Engineer: The target is an HTH marR-type domain-containing protein from Alphaproteobacteria: MAGEDLSPTQYAALATILRYGEVSQNHLGRLTAMDPSTISIVVRKLLKQGLIKRSNSDTDQRLTIITLTDAGAHYTLERLERSMEVGQRLLSPLSPEEQATLLELLHRIGSED

The starting minibinder is: NKRKKRIKRLKAVAKILFGLAKALAINTVRRIARLKREGKISEEEAEEILEEGYYGVLFFQFMGQQYREEAVHEAEELEEEEAAQ

Modelled complex:
């Protein structure tokens, strides 16, 4: 079944690669808050599914470079579009001004201001 | 100093959004179980609720991830500035 759903963590990794175009595996781990063993497992799964491809950097053999395949890009964009549609419905009881206020309040919860 | 406070703030917002994703996942499963026990939904309706919940979880995960990425970017710039001194 090509439509097997990804975990939120696996989706986050794909969306991050889509935004960056290409990333080292270590950088992807930092961007997604995954330790090295966790990011390695996620990358292996995504490789097996044909959603990403991996190579070593010519300038630093320790760097693993990750990019999306065409299938991975389409897979990720479809899910991103659907998630934005659902997100709009979840937030629809709030006006655009109220949505901006919610974001500001969330910033205050995590702030020392 | 202000850079470190901003990094901390971005990480905190990301954590809250990831927490909302988790809460939505839990509440979706609980809602389905309750409605099935009460006989109020069909299997097809349960699947629809589960699918919408899944994409809602992805929405909050994506939103949180954007704040996480900005925090990482700011932290990397700060490290580069400190290394150049």
């Amino acid at each position: 079944m090509a439509g097997e759903d990804l975990s939120p963590t696996q989706y986050a990794a794909l969306a991050t690669i889509l935004r960056y175009g290409e990333v080292s595996q270590n950088h992807l781990g930092r961007l997604t808050a995954m330790d090295p063993s966790t990011i390695s497992i996620v990358v292996r799964k995504l490789l097996k599914q044909g959603l990403i491809k991996r190579s070593n950097s010519d300038t630093d053999q320790r760097l693993t470079i990750i990019t999306l395949t065409d299938a991975g890009a389409h897979y990720t964009l479809e899910r991103l579009e659907r998630s934005m549609e659902v997100g709009q419905r979840l937030l629809s009881p709030l006006s655009p001004e109220e949505q901006a206020t919610l974001l500001e309040l969330l910033h205050r919860i995590g702030s020392e201001d | 100093n202000k850079r470190k406070k901003r990094i901390k703030r971005l990480k905190a917002v990301a954590k809250i959004l990831f927490g909302l994703a988790k809460a939505l996942a839990i509440n979706t499963v609980r809602r389905i179980a309750r409605l099935k026990r009460e006989g109020k939904i069909s299997e097809e309706e349960a699947e629809e609720i589960l699918e919408e919940g899944y994409y809602g979880v992805l929405f909050f995960q994506f939103m949180g991830q954007q704040y996480r990425e900005e925090a990482v970017h700011e932290a990397e710039e700060l490290e580069e500035e400190e290394a150049a001194q």

All structures and binding outcomes here are computed predictions, not measurements.

The first mutant is M63F+H73E, where neither binder residue has a steady target contact. What happens?

Analyst: Computed binding goes up from the start, and both mutations are kept. Phe63 rests against target Met84, while Glu73 hydrogen-bonds to target Tyr20 and His27, though binder Glu76 loses its hold on that histidine. Either added packing or new polar contacts could explain the gain.

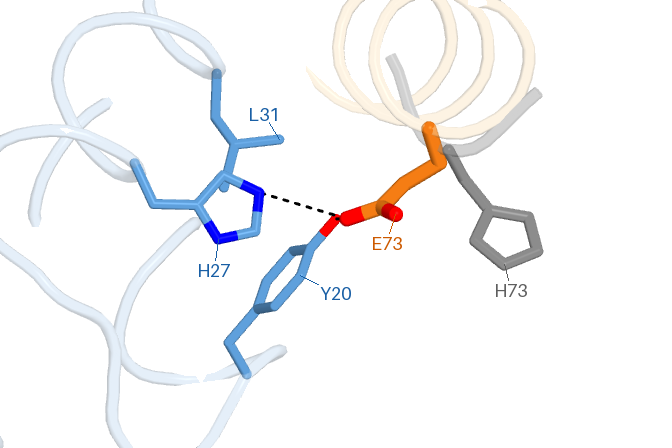
H73E beside target Tyr20, His27 and Leu31, with the old side chain gray, the new one orange and target residues blue. Throughout, dashed lines are the polar contacts of just the one model drawn; the discussion ignores those that don't recur across predictions.

Engineer: Binder Gln61 touches target Pro8 and Ala12. How does Q61F compare with the best design so far?

Analyst: Computed binding is about the same, so glutamine stays. The ring keeps those contacts and reaches target Thr9, apparently to little benefit.

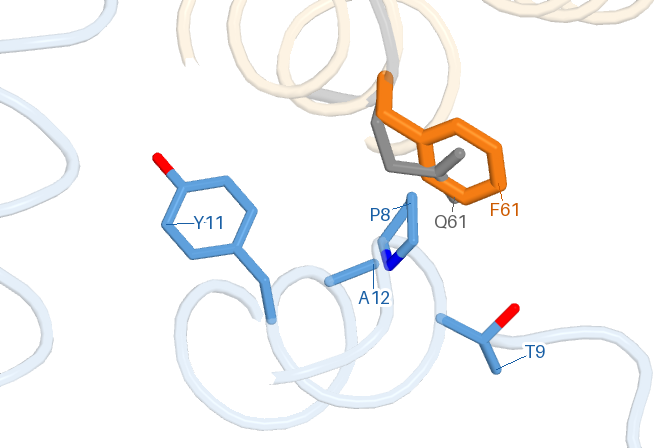
Q61F with target Pro8, Thr9, Tyr11 and Ala12.

Engineer: What about F63P, replacing the ring against target Met84?

Analyst: Computed binding goes down sharply, and no reliable bound arrangement emerges. Proline lacks the backbone NH needed for helical hydrogen bonding, so it probably disrupts the binder's second helix.

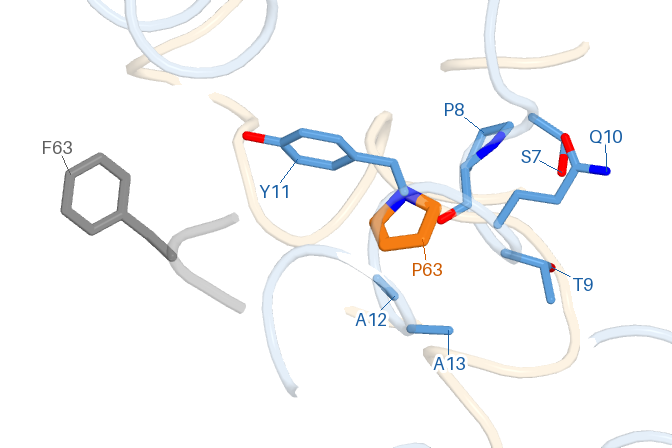
F63P overlaid on the earlier design's pose, with target Ser7 through Ala13.

Engineer: Binder Val72 lies against target Arg30 and Leu31. What does V72L do?

Analyst: It takes computed binding down. Leucine keeps only the Leu31 contact, suggesting that the more compact valine fits this spot better.

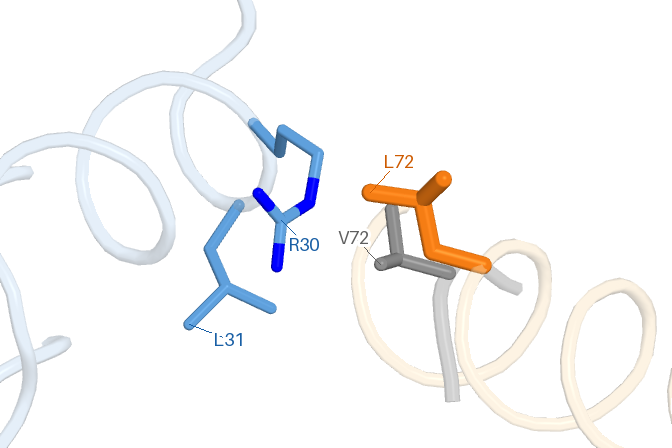
V72L near target Arg30 and Leu31.

Engineer: And Q61V, back at the glutamine touching target Pro8 and Ala12?

Analyst: Computed binding goes up, making this the best design so far. Val61 touches just target Ala12, while Arg9 and Val13 in the binder's first helix gain contact with target Ile109. A small nonpolar side chain may suit the patch, though the local contacts alone do not explain the gain.

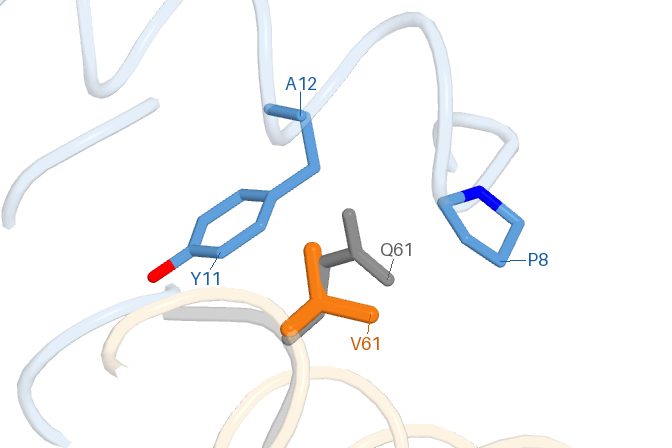
Q61V with target Pro8, Tyr11 and Ala12.

Engineer: In the binder's first helix, Leu24 meets target Leu90. How does L24V fare?

Analyst: Computed binding holds roughly level, and the mutation is dropped. Valine only grazes target Leu90, and binder Phe60 loses touch with it too, so those contacts seem dispensable.

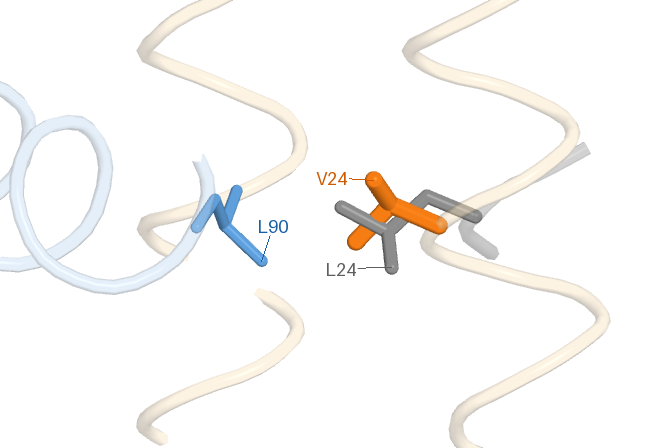
L24V beside target Leu90.

Engineer: Binder Leu50 touches target Met1, and binder Phe59 covers target Ser83, Met84 and Gly87. What comes of L50H+F59P?

Analyst: Computed binding goes far down. His50 finds no steady partner, and Pro59 retains target Ser83 and Met84 but loses Gly87. Trading a ring for a mid-helix proline is the likelier cause, but neither mutation appears alone.

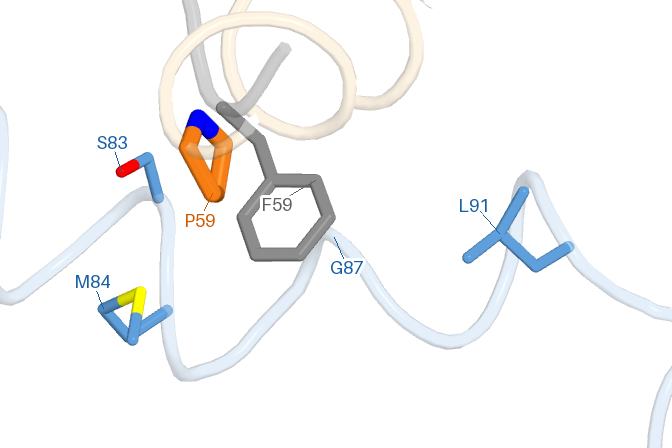
F59P with target Ser83, Met84, Gly87 and Leu91.

Engineer: Binder Tyr55 lies across target Arg79, Arg82, Ser83 and Val86. What happens with Y55D?

Analyst: Computed binding goes down. Aspartate forms salt bridges with the arginines and still touches Val86, but loses Ser83. Charge pairing apparently cannot replace the ring's broad packing.

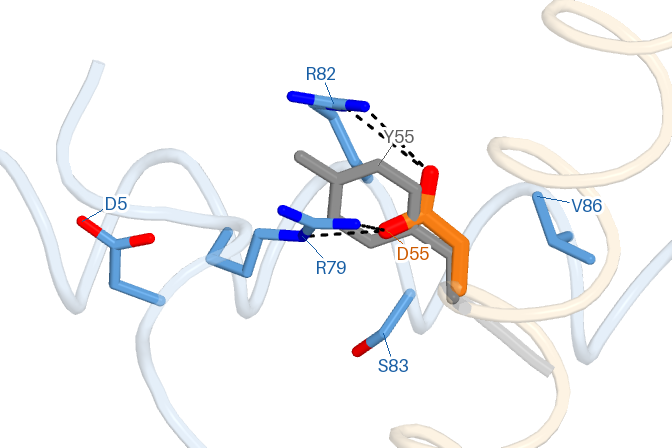
Y55D among target Arg79, Arg82, Ser83 and Val86.

Engineer: And Y55I, at the same tyrosine on that patch?

Analyst: Here computed binding goes down steeply, with no dependable placement of the binder. Hydrophobicity alone seems insufficient, perhaps because branched isoleucine cannot mimic a flat ring.

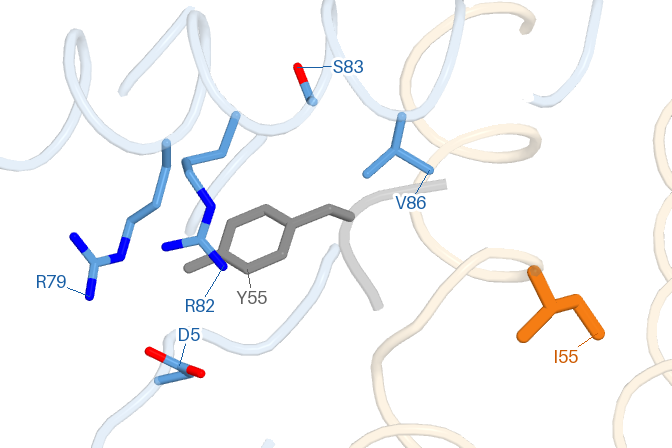
Y55I overlaid on the earlier design's pose, with target Arg79, Arg82, Ser83 and Val86.

Engineer: Binder Leu58 sits against target Tyr11 and Arg79. What does L58N give?

Analyst: Computed binding goes down. Asparagine holds on to Tyr11 but not Arg79, and its polar amide is probably a poorer packing partner than leucine's hydrocarbon.

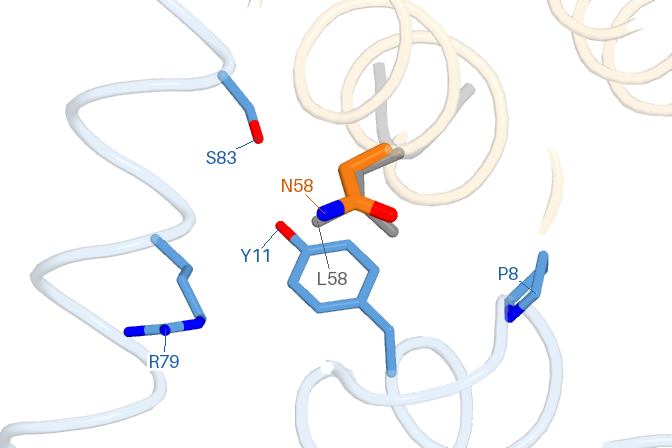
L58N with target Pro8, Tyr11, Arg79 and Ser83.

Engineer: Binder Leu10 touches target Gly110, while binder Glu52 contacts target Val86 and forms a salt bridge with Arg89. How about L10K+E52Y?

Analyst: Computed binding barely moves, and neither is kept. Lys10 still meets target Gly110, and Tyr52 lies against target Val86, Arg89 and Leu90. Added packing may offset the lost salt bridge.

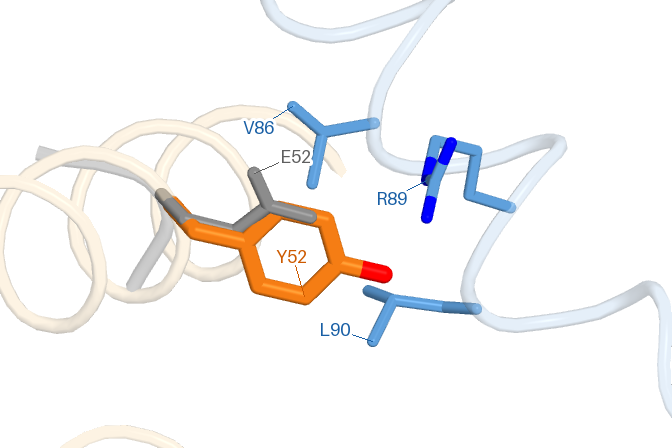
E52Y beside target Val86, Arg89 and Leu90.

Engineer: Binder Tyr67 now only brushes target His107. What follows from Y67V?

Analyst: Computed binding is essentially unchanged, so tyrosine remains. Valine makes no lasting target contact, which suggests the ring contributes little here.

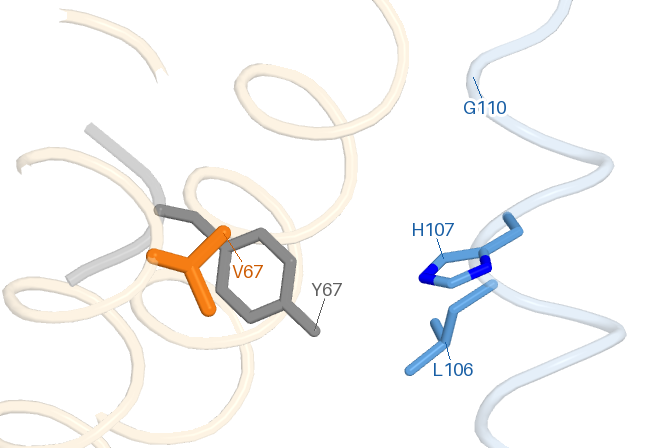
Y67V with target Leu106, His107 and Gly110.

Engineer: Binder Gln65 touches target Ala12 and Thr32 and hydrogen-bonds to Thr16 and the Leu31 backbone. What about Q65Y?

Analyst: Computed binding goes down. Tyrosine preserves the packing but not the hydrogen bonds, and binder Arg68 loses its bond to the target Thr32 backbone. Glutamine's amide, both donor and acceptor, likely matches these polar groups better.

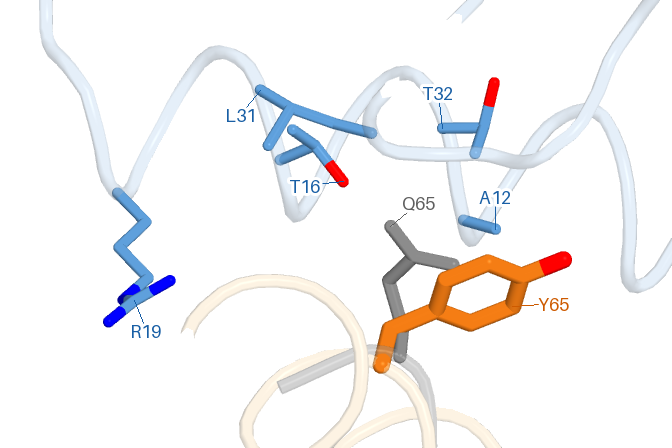
Q65Y among target Ala12, Thr16, Leu31 and Thr32.

Engineer: Binder Leu58 contacts target Tyr11 and Arg79. Binder Arg68 makes that backbone bond and touches target Thr32 and Ala33. How does L58D+R68M do?

Analyst: This mutant sends computed binding down. Asp58 keeps its neighbors and adds a salt bridge to target Arg79, while Met68 loses arginine's contacts and merely skims target Leu31. Polarity at 58, the missing backbone bond or both could be responsible.

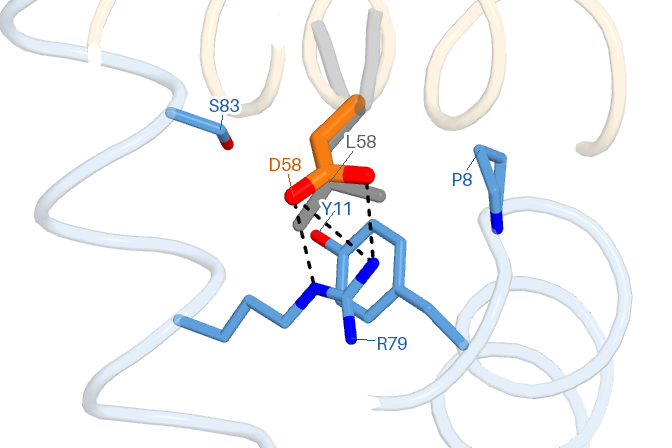
L58D with target Pro8, Tyr11, Arg79 and Ser83.

Engineer: What does L10F do, where the binder's leucine touches target Gly110?

Analyst: It leaves computed binding about level and is set aside. Phenylalanine has no consistent target contact, so this position appears to matter little.

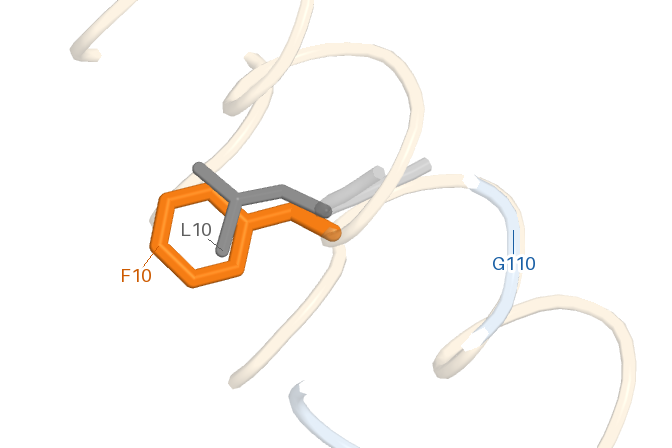
L10F near target Gly110.

Engineer: Binder Gly56 scarcely reaches target Val86 and Leu90, and binder Leu58 still meets target Tyr11 and Arg79. And G56L+L58F?

Analyst: Computed binding goes down. Leu56 settles against target Val86 and Leu90, while Phe58 keeps target Tyr11 and trades Arg79 for Leu6. The extra bulk may unsettle the helix's fit, though the mutations' effects cannot be separated.

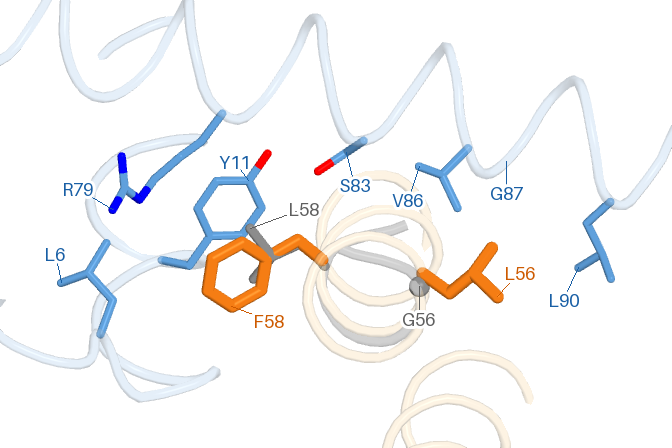
G56L+L58F with target Leu6, Tyr11, Arg79, Val86 and Leu90.

Engineer: Binder Glu69 touches target Thr16, Arg19, Tyr20 and Leu31, with a hydrogen bond to Thr16 and a salt bridge to Arg19. What happens with E69I?

Analyst: Computed binding goes up, and this becomes the best design so far. Isoleucine gives up the polar bonds and Tyr20 but nestles against Thr16, Arg19 and Leu31. The site may prefer nonpolar packing to a charge that must shed water. Contacts also shift along the binder's first helix, where Ile16 regains target Leu106.

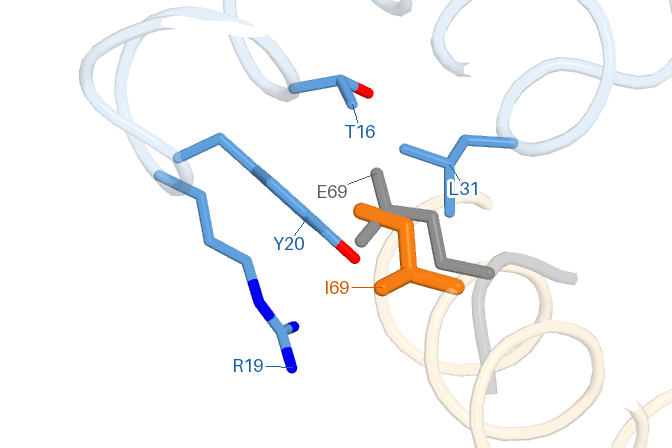
E69I among target Thr16, Arg19, Tyr20 and Leu31.

Engineer: How about Y55K, at the ring spanning target Arg79, Arg82, Ser83 and Val86?

Analyst: Computed binding goes down. Lysine retains only Arg82 and Val86, and its positive charge is probably unwelcome beside the arginines.

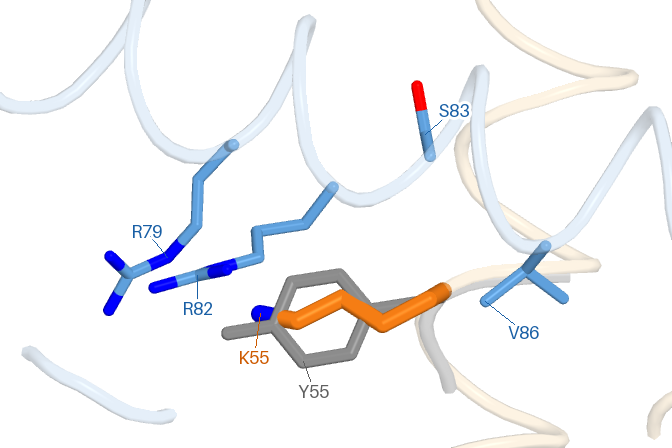
Y55K with target Arg79, Arg82, Ser83 and Val86.

Engineer: Binder Glu70 forms a salt bridge with target Arg19. What does E70F change?

Analyst: Computed binding stays much the same, so glutamate is retained. Phenylalanine hardly reaches Arg19, suggesting that this bridge is not essential.

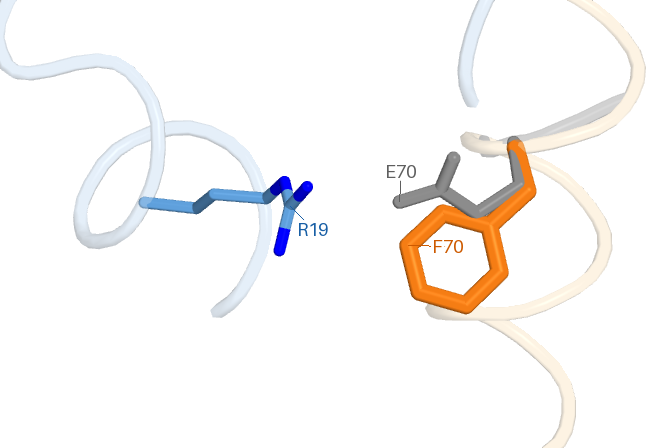
E70F beside target Arg19.

Engineer: Which design is best overall?

Analyst: The one carrying Q61V+M63F+E69I+H73E. Its computed binding is far above the start's, and its interface is predicted with confidence: NKRKKRIKRLKAVAKILFGLAKALAINTVRRIARLKREGKISEEEAEEILEEGYYGVLFFVFFGQQYRIEAVEEAEELEEEEAAQ

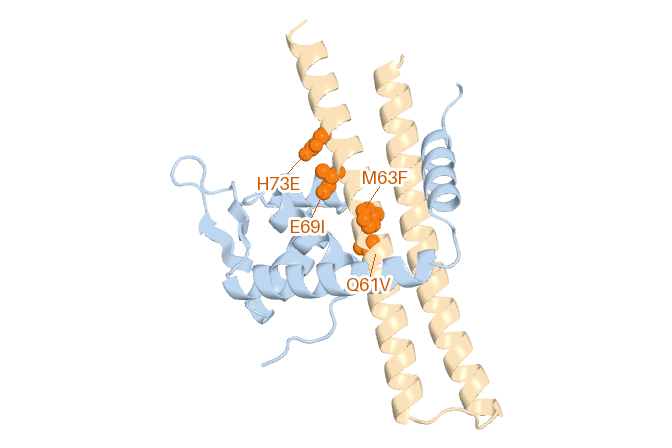
The whole final complex, with the target pale blue, the binder pale orange and side chains that differ from the start as orange spheres.

Engineer: What does this target want from a binder?

Analyst: The predictions favor an interface carried mainly by the binder's second helix. They prefer tyrosine at 55 across target Arg79 to Val86, and leucine at 58 against target Tyr11. Binder Phe59, Phe62 and Phe63 gather around target Met84, though their individual contributions are unresolved. Compact valines suit 61 and 72, and nonpolar isoleucine suits 69.

Among the binder's polar residues, the clearest case is Gln65, bonding to target Thr16 and the Leu31 backbone. Support for binder Arg68 and Glu73 comes only from paired mutations.

The predictions argue against proline in this helix, replacing the ring at 55, polar residues at 58, and extra bulk at 65 or 72. Positions 10, 24, 52, 67 and 70 tolerate the changes tried, and a new salt bridge is no guarantee of better computed binding.